# Mutating an antibody Fv against a Xenorhabdus zinc-finger-containing protein

Target, a zinc-finger-containing protein from Xenorhabdus (possibly a single domain of it): DIPMGSLADKKTRQARVSAHRYFDDVVRSRNLERTEAYQWLARQLDISFNTCHFGWFDTDMCKKAESICRRFK

Starting antibody Fv: VH: EVQLVESGGGLVQPGGSLRLSCAASGLTFSRRNMSWVRQAPGKGLEWVSVFRPNKSSLNADSVKGRFTISRDNSKNTLYLQMNSLRAEDTAVYYCARENFAELTFVWGQGTTVTVSS VL: DIQMTQSPSSLSASVGDRVTITCRASQSISGFLNWYQQKPGKAPKLLIYAASKLQSGVPSRFSGSGSGTDFTLTISSLQPEDFAIYYCQEYDLKTGILTFGPGTKVDIK

Co-folded model of the target and the binder:
């Protein structure tokens, strides 16, 4: 995995966890299959399905994803 | 590719009953909301009922207590049981299936219900 | 309860004209707004979803815009096959209820 230790890395990791939690809420509440859910999120974020991974999101993308997921819950 | 085919329409007298069917083909039938929408002659589209796999079904006020939506996952078929039919229930009835990933709906071709003496 | 209105209720236009149809929600919608085309005896056909996104297979002369309470469908250059009734439709993601506008009829002049 990638080295850790900066405050920016911690903020990004925390943002990813938070965004992923809201995403999981949408998956449960809408009874989505995992592939279906990521296809949906990718379309909402206007990114390709292949690049829709929380581990690759920066803080801004995480906030965008979280906001989207809150509206669809 | 999901396809929806409605059937069961016909001529029925006021106060009568009729059951509509919507046969679905394709993937993931059981996880998505499905709805009945009707269109009276010369009128616009009106939502009637929604089957929700994770929640209780909902009916429009105009049909509450008279219509019951249900689904048989083993037959990939949505039903609308219509009781105590009235002249104003005369319409083409469409079924529609939610596609959440694309935020769209798939529609059937419709089946005609005529309620008259 | 969200109510949808459409303007105009009908219009006459010539092939090649730019046509604009508006849809207004009684309150800011929390779901998604779709536009449908319907020809006599046929099921509604999806044109635009999520207010502005073009459905696959729909000609690029169709476009949608708007947010909140005000939405617009535009046909940039009307074609003979575009004479139909156009409906906007809101989808309530919480309830699953669909709400339709009353329709706009586009006739050939």
């Amino acid at each position: 995995d990638i080295p850790m230790g900066s405050l920016a890395d911690k903020k990004t990791r925390q943002a990813r966890v938070s965004a992923h939690r809201y995403f999981d809420d949408v998956v449960r509440s809408r009874n989505l299959e995992r592939t279906e859910a990521y296809q949906w999120l990718a379309r909402q974020l206007d990114i390709s399905f292949n690049t829709c991974h929380f581990g690759w999101f920066d803080t801004d993308m995480c906030k965008k994803a979280e906001s989207i997921c809150r509206r669809f819950k | 590719e999901v396809q929806l085919v409605e059937s069961g329409g016909g001529l029925v007298q006021p106060g009568g009953s009729l059951r509509l069917s919507c046969a679905a083909s394709g993937l993931t039938f059981s996880r998505r909301n499905m709805s009945w929408v009707r269109q009276a002659p010369g009128k616009g589209l009106e939502w009637v009922s929604v089957f929700r796999p994770n929640k209780s079904s909902l009916n429009a006020d105009s049909v509450k207590g008279r219509f019951t939506i249900s689904r048989d996952n083993s037959k990939n078929t949505l039903y609308l049981q219509m009781n105590s039919l009235r002249a104003e229930d005369t319409a083409v009835y469409y079924c529609a299936r939610e596609n959440f990933a694309e935020l769209t709906f798939v529609w059937g071709q419709g089946t005609t219900v005529t309620v008259s003496s | 309860d969200i109510q949808m209105t459409q303007s105009p209720s009908s219009l006459s236009a010539s092939v090649g004209d730019r046509v604009t149809i508006t849809c207004r929600a009684s309150q800011s919608i929390s779901g998604f707004l779709n536009w449908y085309q319907q020809k006599p005896g046929k099921a509604p056909k999806l044109l635009i979803y999520a207010a502005s996104k073009l459905q696959s297979g729909v000609p690029s002369r169709f476009s949608g815009s708007g947010s909140g309470t005000d939405f617009t469908l535009t046909i940039s250059s009307l074609q003979p096959e575009d004479f139909a009734i156009y409906y906007c439709q809101e989808y309530d993601l919480k309830t699953g209820i669909l709400t339709f506008g009353p329709g706009t009829k586009v006739d050939i002049k």

Antibody residues carry the prefix HC (heavy chain) or LC (light chain) and are numbered sequentially along each chain; residues without a prefix belong to the target. The site was largely helical, with the hydrophobic L32, W40 and F72 lying among the charged R30, E36 and R43. In the starting model, CDR-H3 lay against the hydrophobic group, CDR-H1 met the stretch from R30 to E36, and the light chain reached R30, R43 and F72.

Every structure and every effect on binding described here came from computation, not experiment. Each trial was built on and compared with the best design so far, called the reference.

## CDR-L3 and CDR-H3 around R30 and F72

Trial 1 made LC K94Y in CDR-L3, where the lysine only grazed R30. The variant came out behind in the prediction. It could not be placed reliably on the target, and the lysine's slight contact offered little explanation.

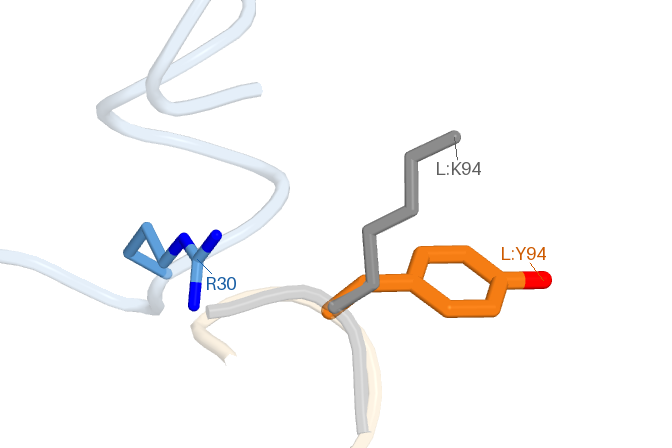
LC K94Y is superposed on the reference near R30, with the old side chain gray, the new one orange and target residues blue. In every panel, a dashed line is a polar contact in that particular model; the text counts only contacts that most of the models share.

Trial 2 tested HC F100M, replacing a CDR-H3 ring that packed against R30, L32, W40 and F72. This too fell behind in the prediction, without a dependable binding mode. Methionine is hydrophobic, but its flexible chain was probably a poor substitute for a broad, rigid ring touching several residues at once.

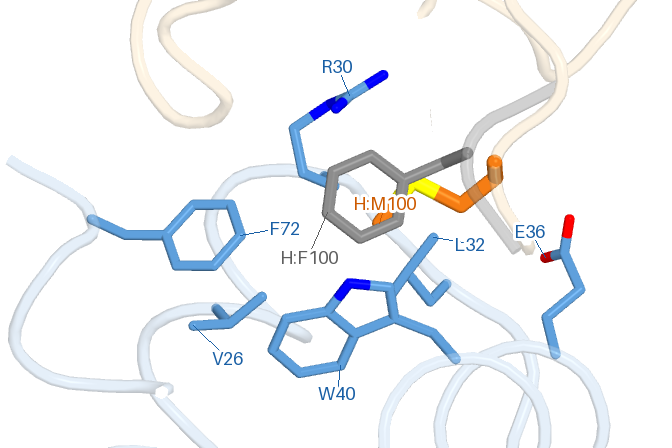
HC F100M is shown with target V26, R30, L32, E36, W40 and F72.

In trial 3, LC L93Q replaced a leucine that packed on F72 and hydrogen-bonded to R30 through its own backbone. The prediction put the variant ahead, and it became the reference. Glutamine kept the F72 packing and traded the R30 bond for one to W40, plausibly because its amide could reach the indole NH.

The surroundings adjusted as well. LC F32 now packed on R43, and the HC A101 backbone hydrogen-bonded to that arginine. HC R31 gained packing on R30 while losing its hydrogen bonds to N31 and its packing on E33.

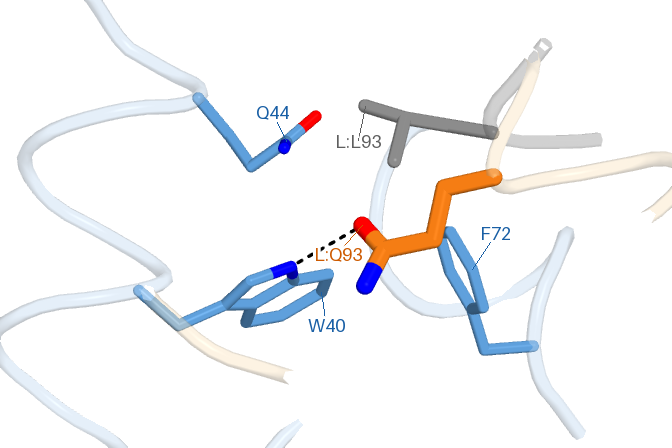
LC L93Q is shown in superposition with target W40, Q44 and F72.

## CDR-H1 and the contacts near R43

Trial 4 introduced HC R31F in CDR-H1, where the arginine now hydrogen-bonded to the R28 backbone and lay against S29 and R30. It came out ahead in the prediction and was carried forward. The phenylalanine packed on R30 and N31. A neutral ring may have suited this arginine-rich stretch better than another positive charge, even at the cost of a hydrogen bond.

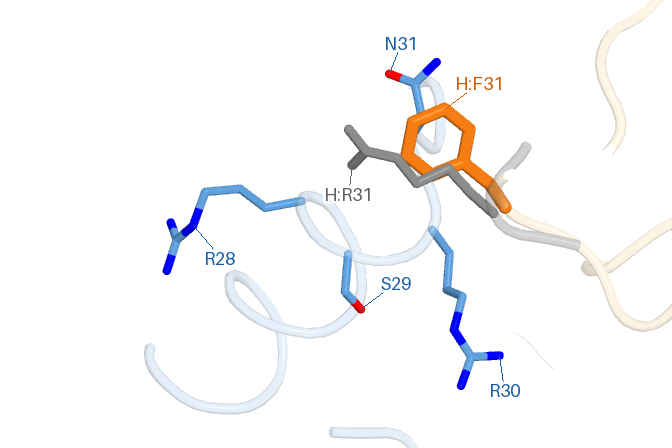
HC R31F is shown with target R28, S29, R30 and N31.

Trial 5 combined HC F31I, HC F100L and HC E102K. The first ring had packed on R30 and N31, the second on V26, R30, L32, W40 and F72, and the glutamate had only brushed R43. The combination landed far behind in the prediction, and no convincing complex emerged. Losing two rings and putting a positive charge near R43 could each have hurt, but their effects were inseparable.

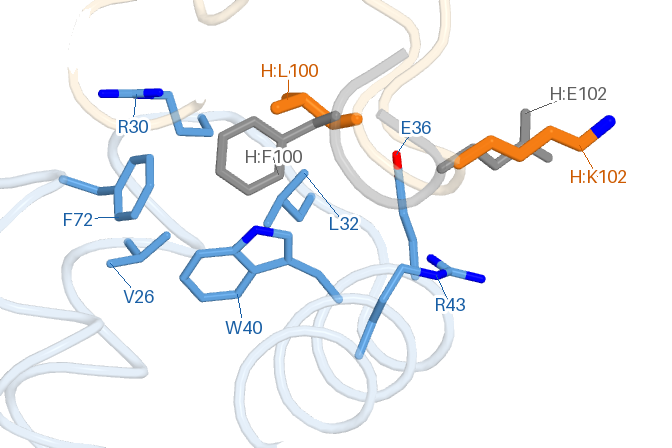
HC F100L and HC E102K are superposed on the reference with target residues including R30, W40, R43 and F72.

Trial 6 made HC E102D alone, shortening the CDR-H3 acid that brushed R43. In the prediction it came out behind. Yet the aspartate formed a salt bridge with R43, so the contacts did not explain the result.

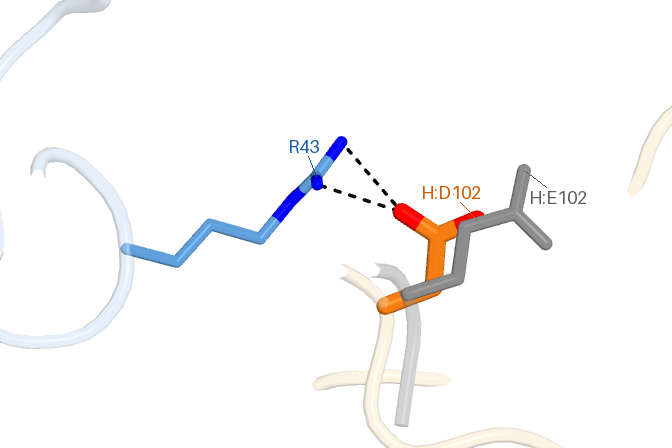
HC E102D is shown beside target R43.

Trial 7 brought together HC R32V, HC A101E and LC K94D. HC R32 had made a salt bridge with E36 and a hydrogen bond to the R30 backbone. HC A101 had packed on W40 and bonded to R43 through its backbone, and LC K94 by now rested on R71.

This variant trailed the reference in the prediction and adopted a different pose. HC E101 paired with R43 and made a backbone hydrogen bond to Q44, LC D94 paired with K73, and HC V32 scarcely reached R30. Two new salt bridges apparently did not make up for the arrangement they displaced.

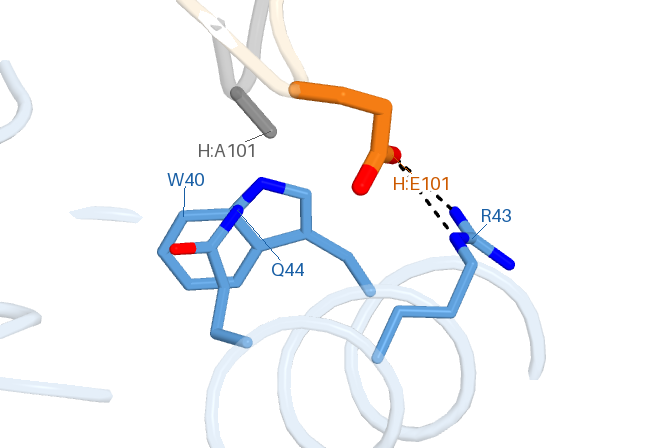
HC A101E is shown in superposition with target W40, R43 and Q44.

Trial 8 was HC L103Q, at a CDR-H3 leucine in light contact with W40, R43 and Q44. The prediction placed it behind. Glutamine kept only a faint contact with Q44, perhaps because a polar group without a hydrogen-bond partner was less welcome here than leucine.

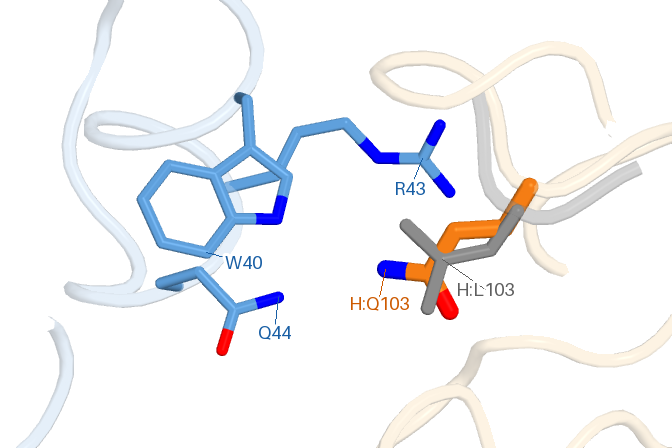
HC L103Q is shown with target W40, R43 and Q44.

## CDR-L1 and the neighboring loops

In trial 9, LC F32Y added a hydroxyl to the CDR-L1 ring that packed on R43. It came out behind in the prediction. Tyrosine hydrogen-bonded to Q44 but no longer packed on R43, suggesting that the new bond was worth less than the ring's original seating.

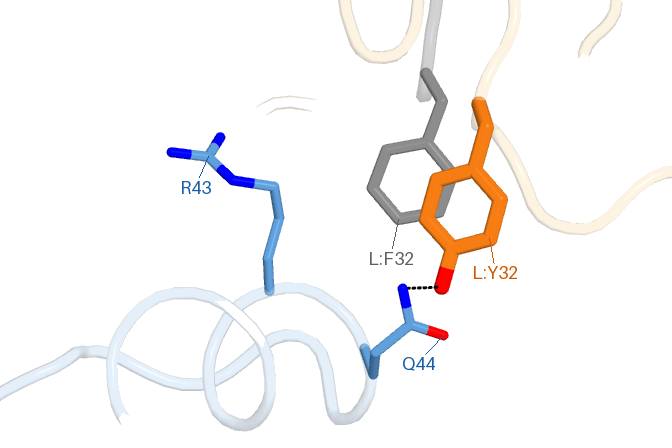
LC F32Y is shown with target R43 and Q44.

Trial 10 joined HC F31Y, LC F32W and LC Q93S. The old residues had contacted R30 and N31, R43, and W40 and F72, respectively. The result was far behind in the prediction, with no trustworthy pose. Serine was probably too short to do the glutamine's job, although either enlarged ring could also have been responsible.

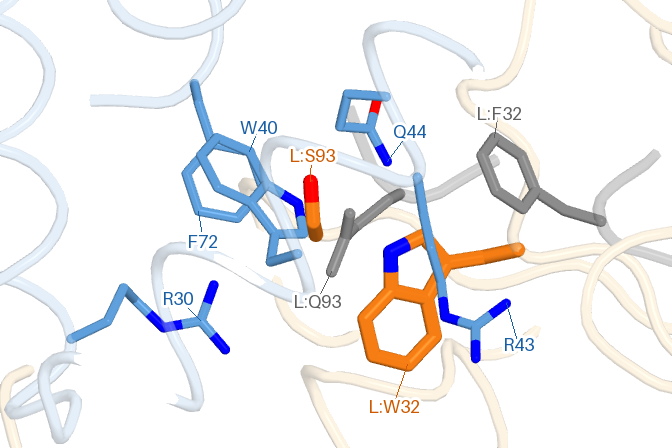
LC Q93S and LC F32W are shown with target R30, W40, R43, Q44 and F72.

Trial 11 combined LC S30N, LC G31K and LC K94Y. Neither of the CDR-L1 residues had a stable target contact, while LC K94 packed on R71. Together they came out ahead in the prediction, and all three entered the reference.

LC K31 formed a salt bridge with D46, LC Y94 kept the R71 packing, and LC N30 still made no lasting contact. The bridge was an appealing explanation, but no variant isolated it. LC K94Y alone had fallen behind in trial 1, so its effect may have depended on the pose or on its companions.

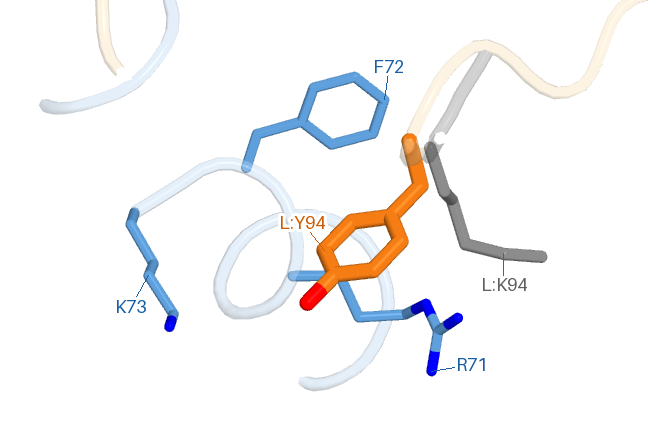
LC K94Y is shown with target R71, F72 and K73.

Trial 12 tested LC F32L, at a ring that now packed on both R43 and Q44. The prediction left it behind the reference. Leucine retained only the R43 packing, and the backbone hydrogen bond to R43 passed from HC A101 to HC E102. The smaller side chain probably covered this helix face less well.

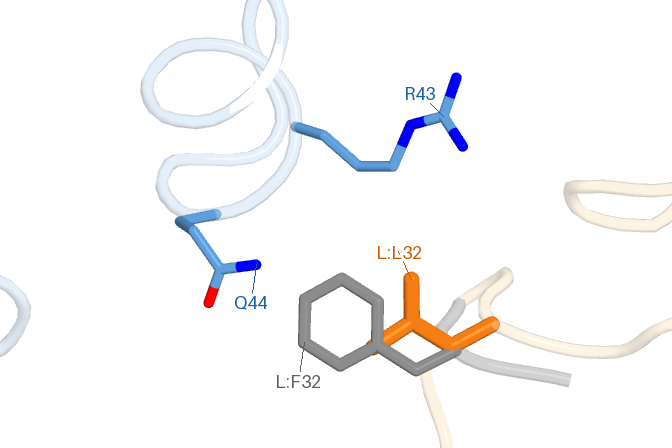
LC F32L is shown with target R43 and Q44.

## The rim from S29 to K73

Trial 13 made HC N54H and HC K55T in CDR-H2, along with LC Y94G. HC N54 had skimmed R30, F72 and K73, HC K55 had skimmed R71, and LC Y94 had packed on R71. The variant came out about level in the prediction, so the reference stayed.

HC H54 packed on S29 and R30 and hydrogen-bonded to the S29 backbone, and LC Q93 gained a bond to Q44. HC T55 had no stable contact, and LC G94 only grazed R71 and F72. Gains and losses may have canceled.

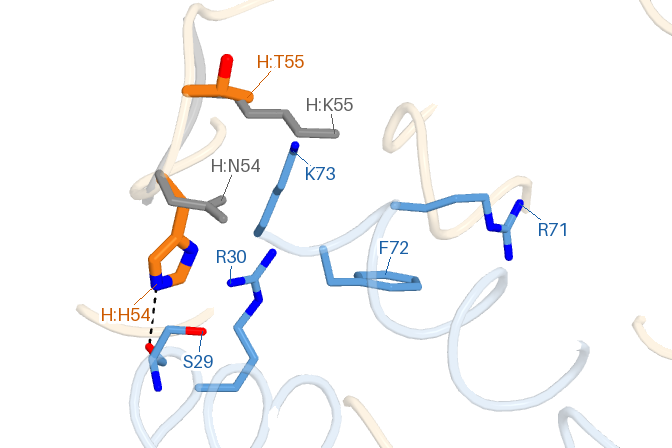
HC N54H and HC K55T are shown with target S29, R30, R71, F72 and K73.

Trial 14 combined HC F31L, HC R32G and LC Y94I. These replaced the ring on R30 and N31, the arginine holding E36 and the R30 backbone, and the tyrosine on R71. The design dropped far behind in the prediction.

Its pose shifted, and neither new CDR-H1 residue held on to the target. LC I94 packed on R71 and F72, HC F29 packed on E33 and E36, and HC E98 paired with R30. These contacts probably could not replace the lost CDR-H1 grip, though no single mutation could be blamed.

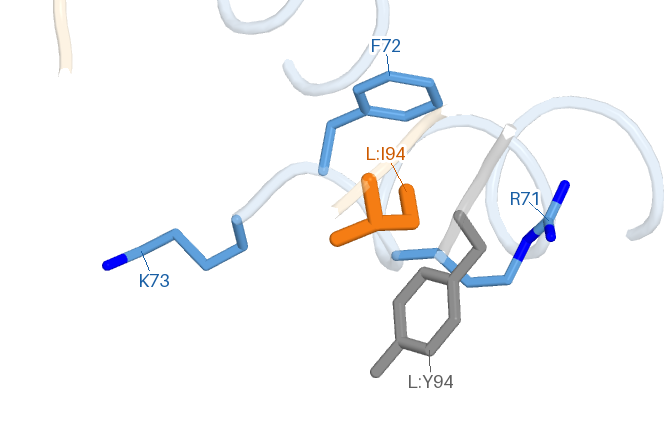
LC Y94I is shown with target R71, F72 and K73.

## The light chain along the W40 helix

Trial 15 was LC Q93Y, at the glutamine that hydrogen-bonded to W40 and packed on F72. It came out far behind in the prediction and could not be positioned with confidence. A rigid phenol was likely too bulky to occupy the amide's place beside two aromatic residues.

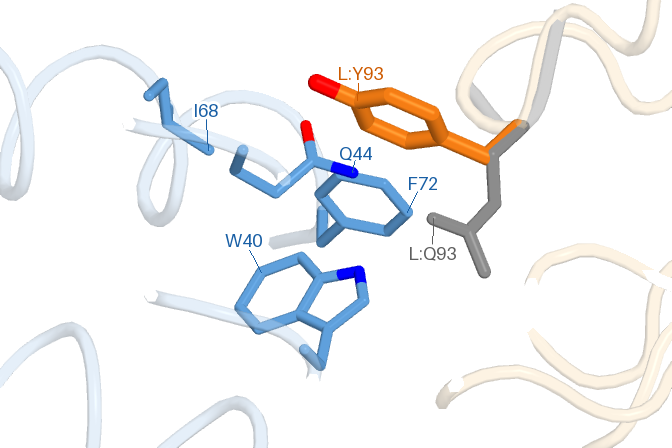
LC Q93Y is superposed on the reference with target W40, Q44, I68 and F72.

Trial 16 grouped HC N54D, LC K31Q and LC Q93G. The asparagine had skimmed R30, F72 and K73, the lysine had paired with D46, and the glutamine had linked W40 and F72. The prediction put this set far behind.

In a shifted pose, HC D54 had no stable contact, LC Q31 bonded to the Q44 backbone, and HC A101 stopped packing on W40. The CDR-L3 backbone bonded to R30 and R71, HC E98 paired with R30, and HC L103 packed on F72. Losing the W40 and D46 contacts may have outweighed these gains.

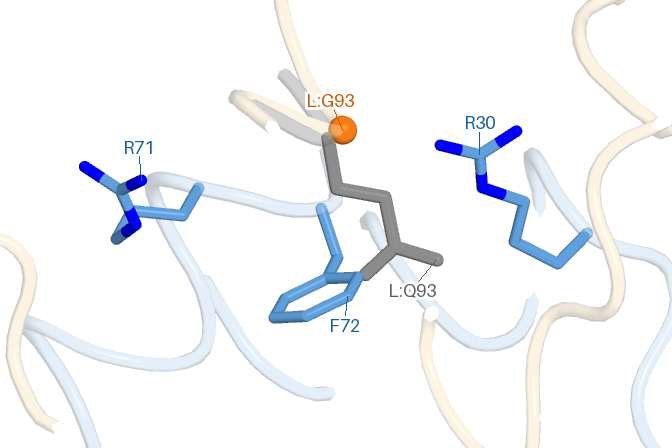
LC Q93G is shown in superposition with target R30, R71 and F72.

Trial 17 returned to the glutamine touching W40 and F72, with LC Q93D. This variant was far behind in the prediction and yielded no reliable complex. Aspartate can accept a hydrogen bond, but it is shorter, and its charge was probably costly beside the aromatic rings.

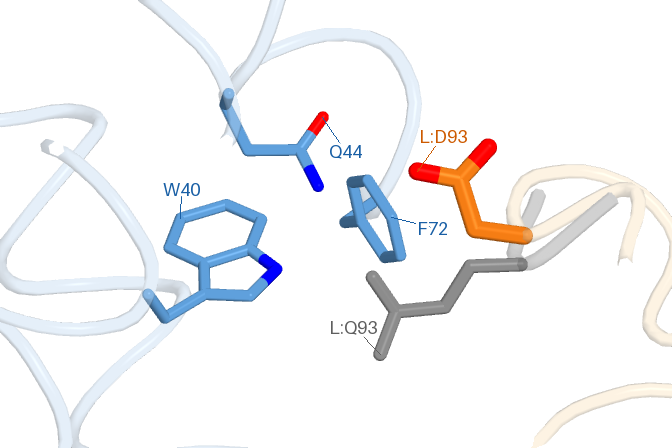
LC Q93D is superposed on the reference with target W40, Q44 and F72.

Trial 18 made LC F32T, replacing the ring on R43 and Q44. In the prediction it fell far behind. Threonine hardly reached R43, although the HC E102 backbone gained a bond to that residue. Leucine had cost less here, consistent with a need for broad nonpolar coverage.

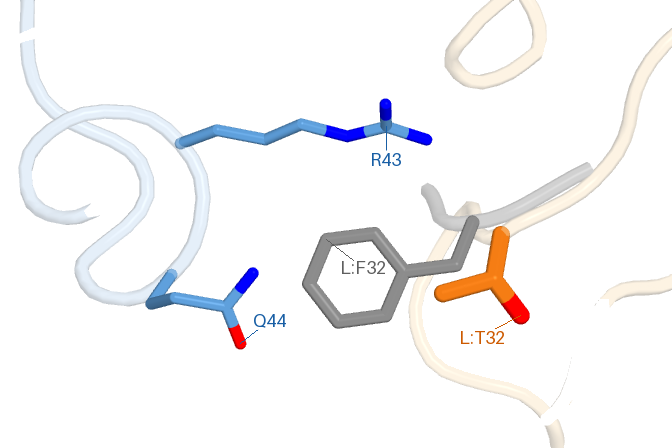
LC F32T is shown with target R43 and Q44.

## The interface as a whole

The best design was the reference from trial 11, carrying HC R31F with LC S30N, G31K, L93Q and K94Y. It came out far ahead of the start in the prediction, with a confidently modeled interface.

Its sequence: VH: EVQLVESGGGLVQPGGSLRLSCAASGLTFSFRNMSWVRQAPGKGLEWVSVFRPNKSSLNADSVKGRFTISRDNSKNTLYLQMNSLRAEDTAVYYCARENFAELTFVWGQGTTVTVSS VL: DIQMTQSPSSLSASVGDRVTITCRASQSINKFLNWYQQKPGKAPKLLIYAASKLQSGVPSRFSGSGSGTDFTLTISSLQPEDFAIYYCQEYDQYTGILTFGPGTKVDIK

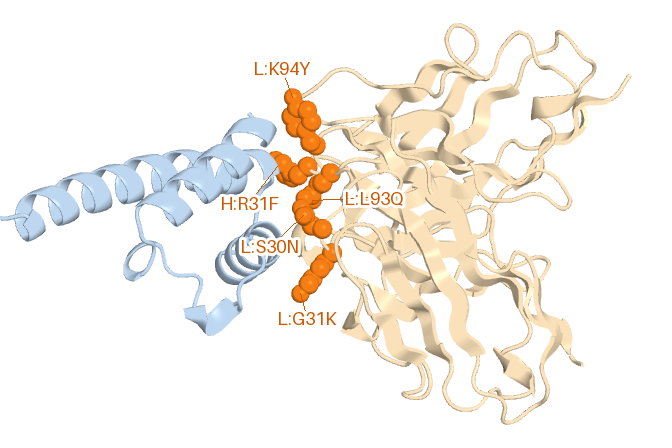
The whole final complex is shown with the target pale blue, the binder pale orange and the side chains that differ from the start as orange spheres.

The predictions favored phenylalanine at three places: HC 100 against V26, R30, L32, W40 and F72; HC 31 against R30 and N31; and LC 32 against R43 and Q44. At LC 93 they favored glutamine, a neutral side chain long enough to hydrogen-bond to W40 while packing on F72.

Around this core, the favored design had HC R32 holding E36 and the R30 backbone, a small HC A101 against E36 and W40, LC K31 pairing with D46, and LC Y94 on R71. These four were judged only in combinations, apart from the early setback for LC K94Y, so their individual worth was less certain. At HC 102 and HC 103, the predictions preferred the original glutamate and leucine to the alternatives tried.

The predictions argued against nonaromatic replacements at HC 100 and LC 32, a hydroxyl on the LC 32 ring, and bulk or negative charge at LC 93. They also argued against counting on an added salt bridge or hydrogen bond, since several variants gained one and still came out behind.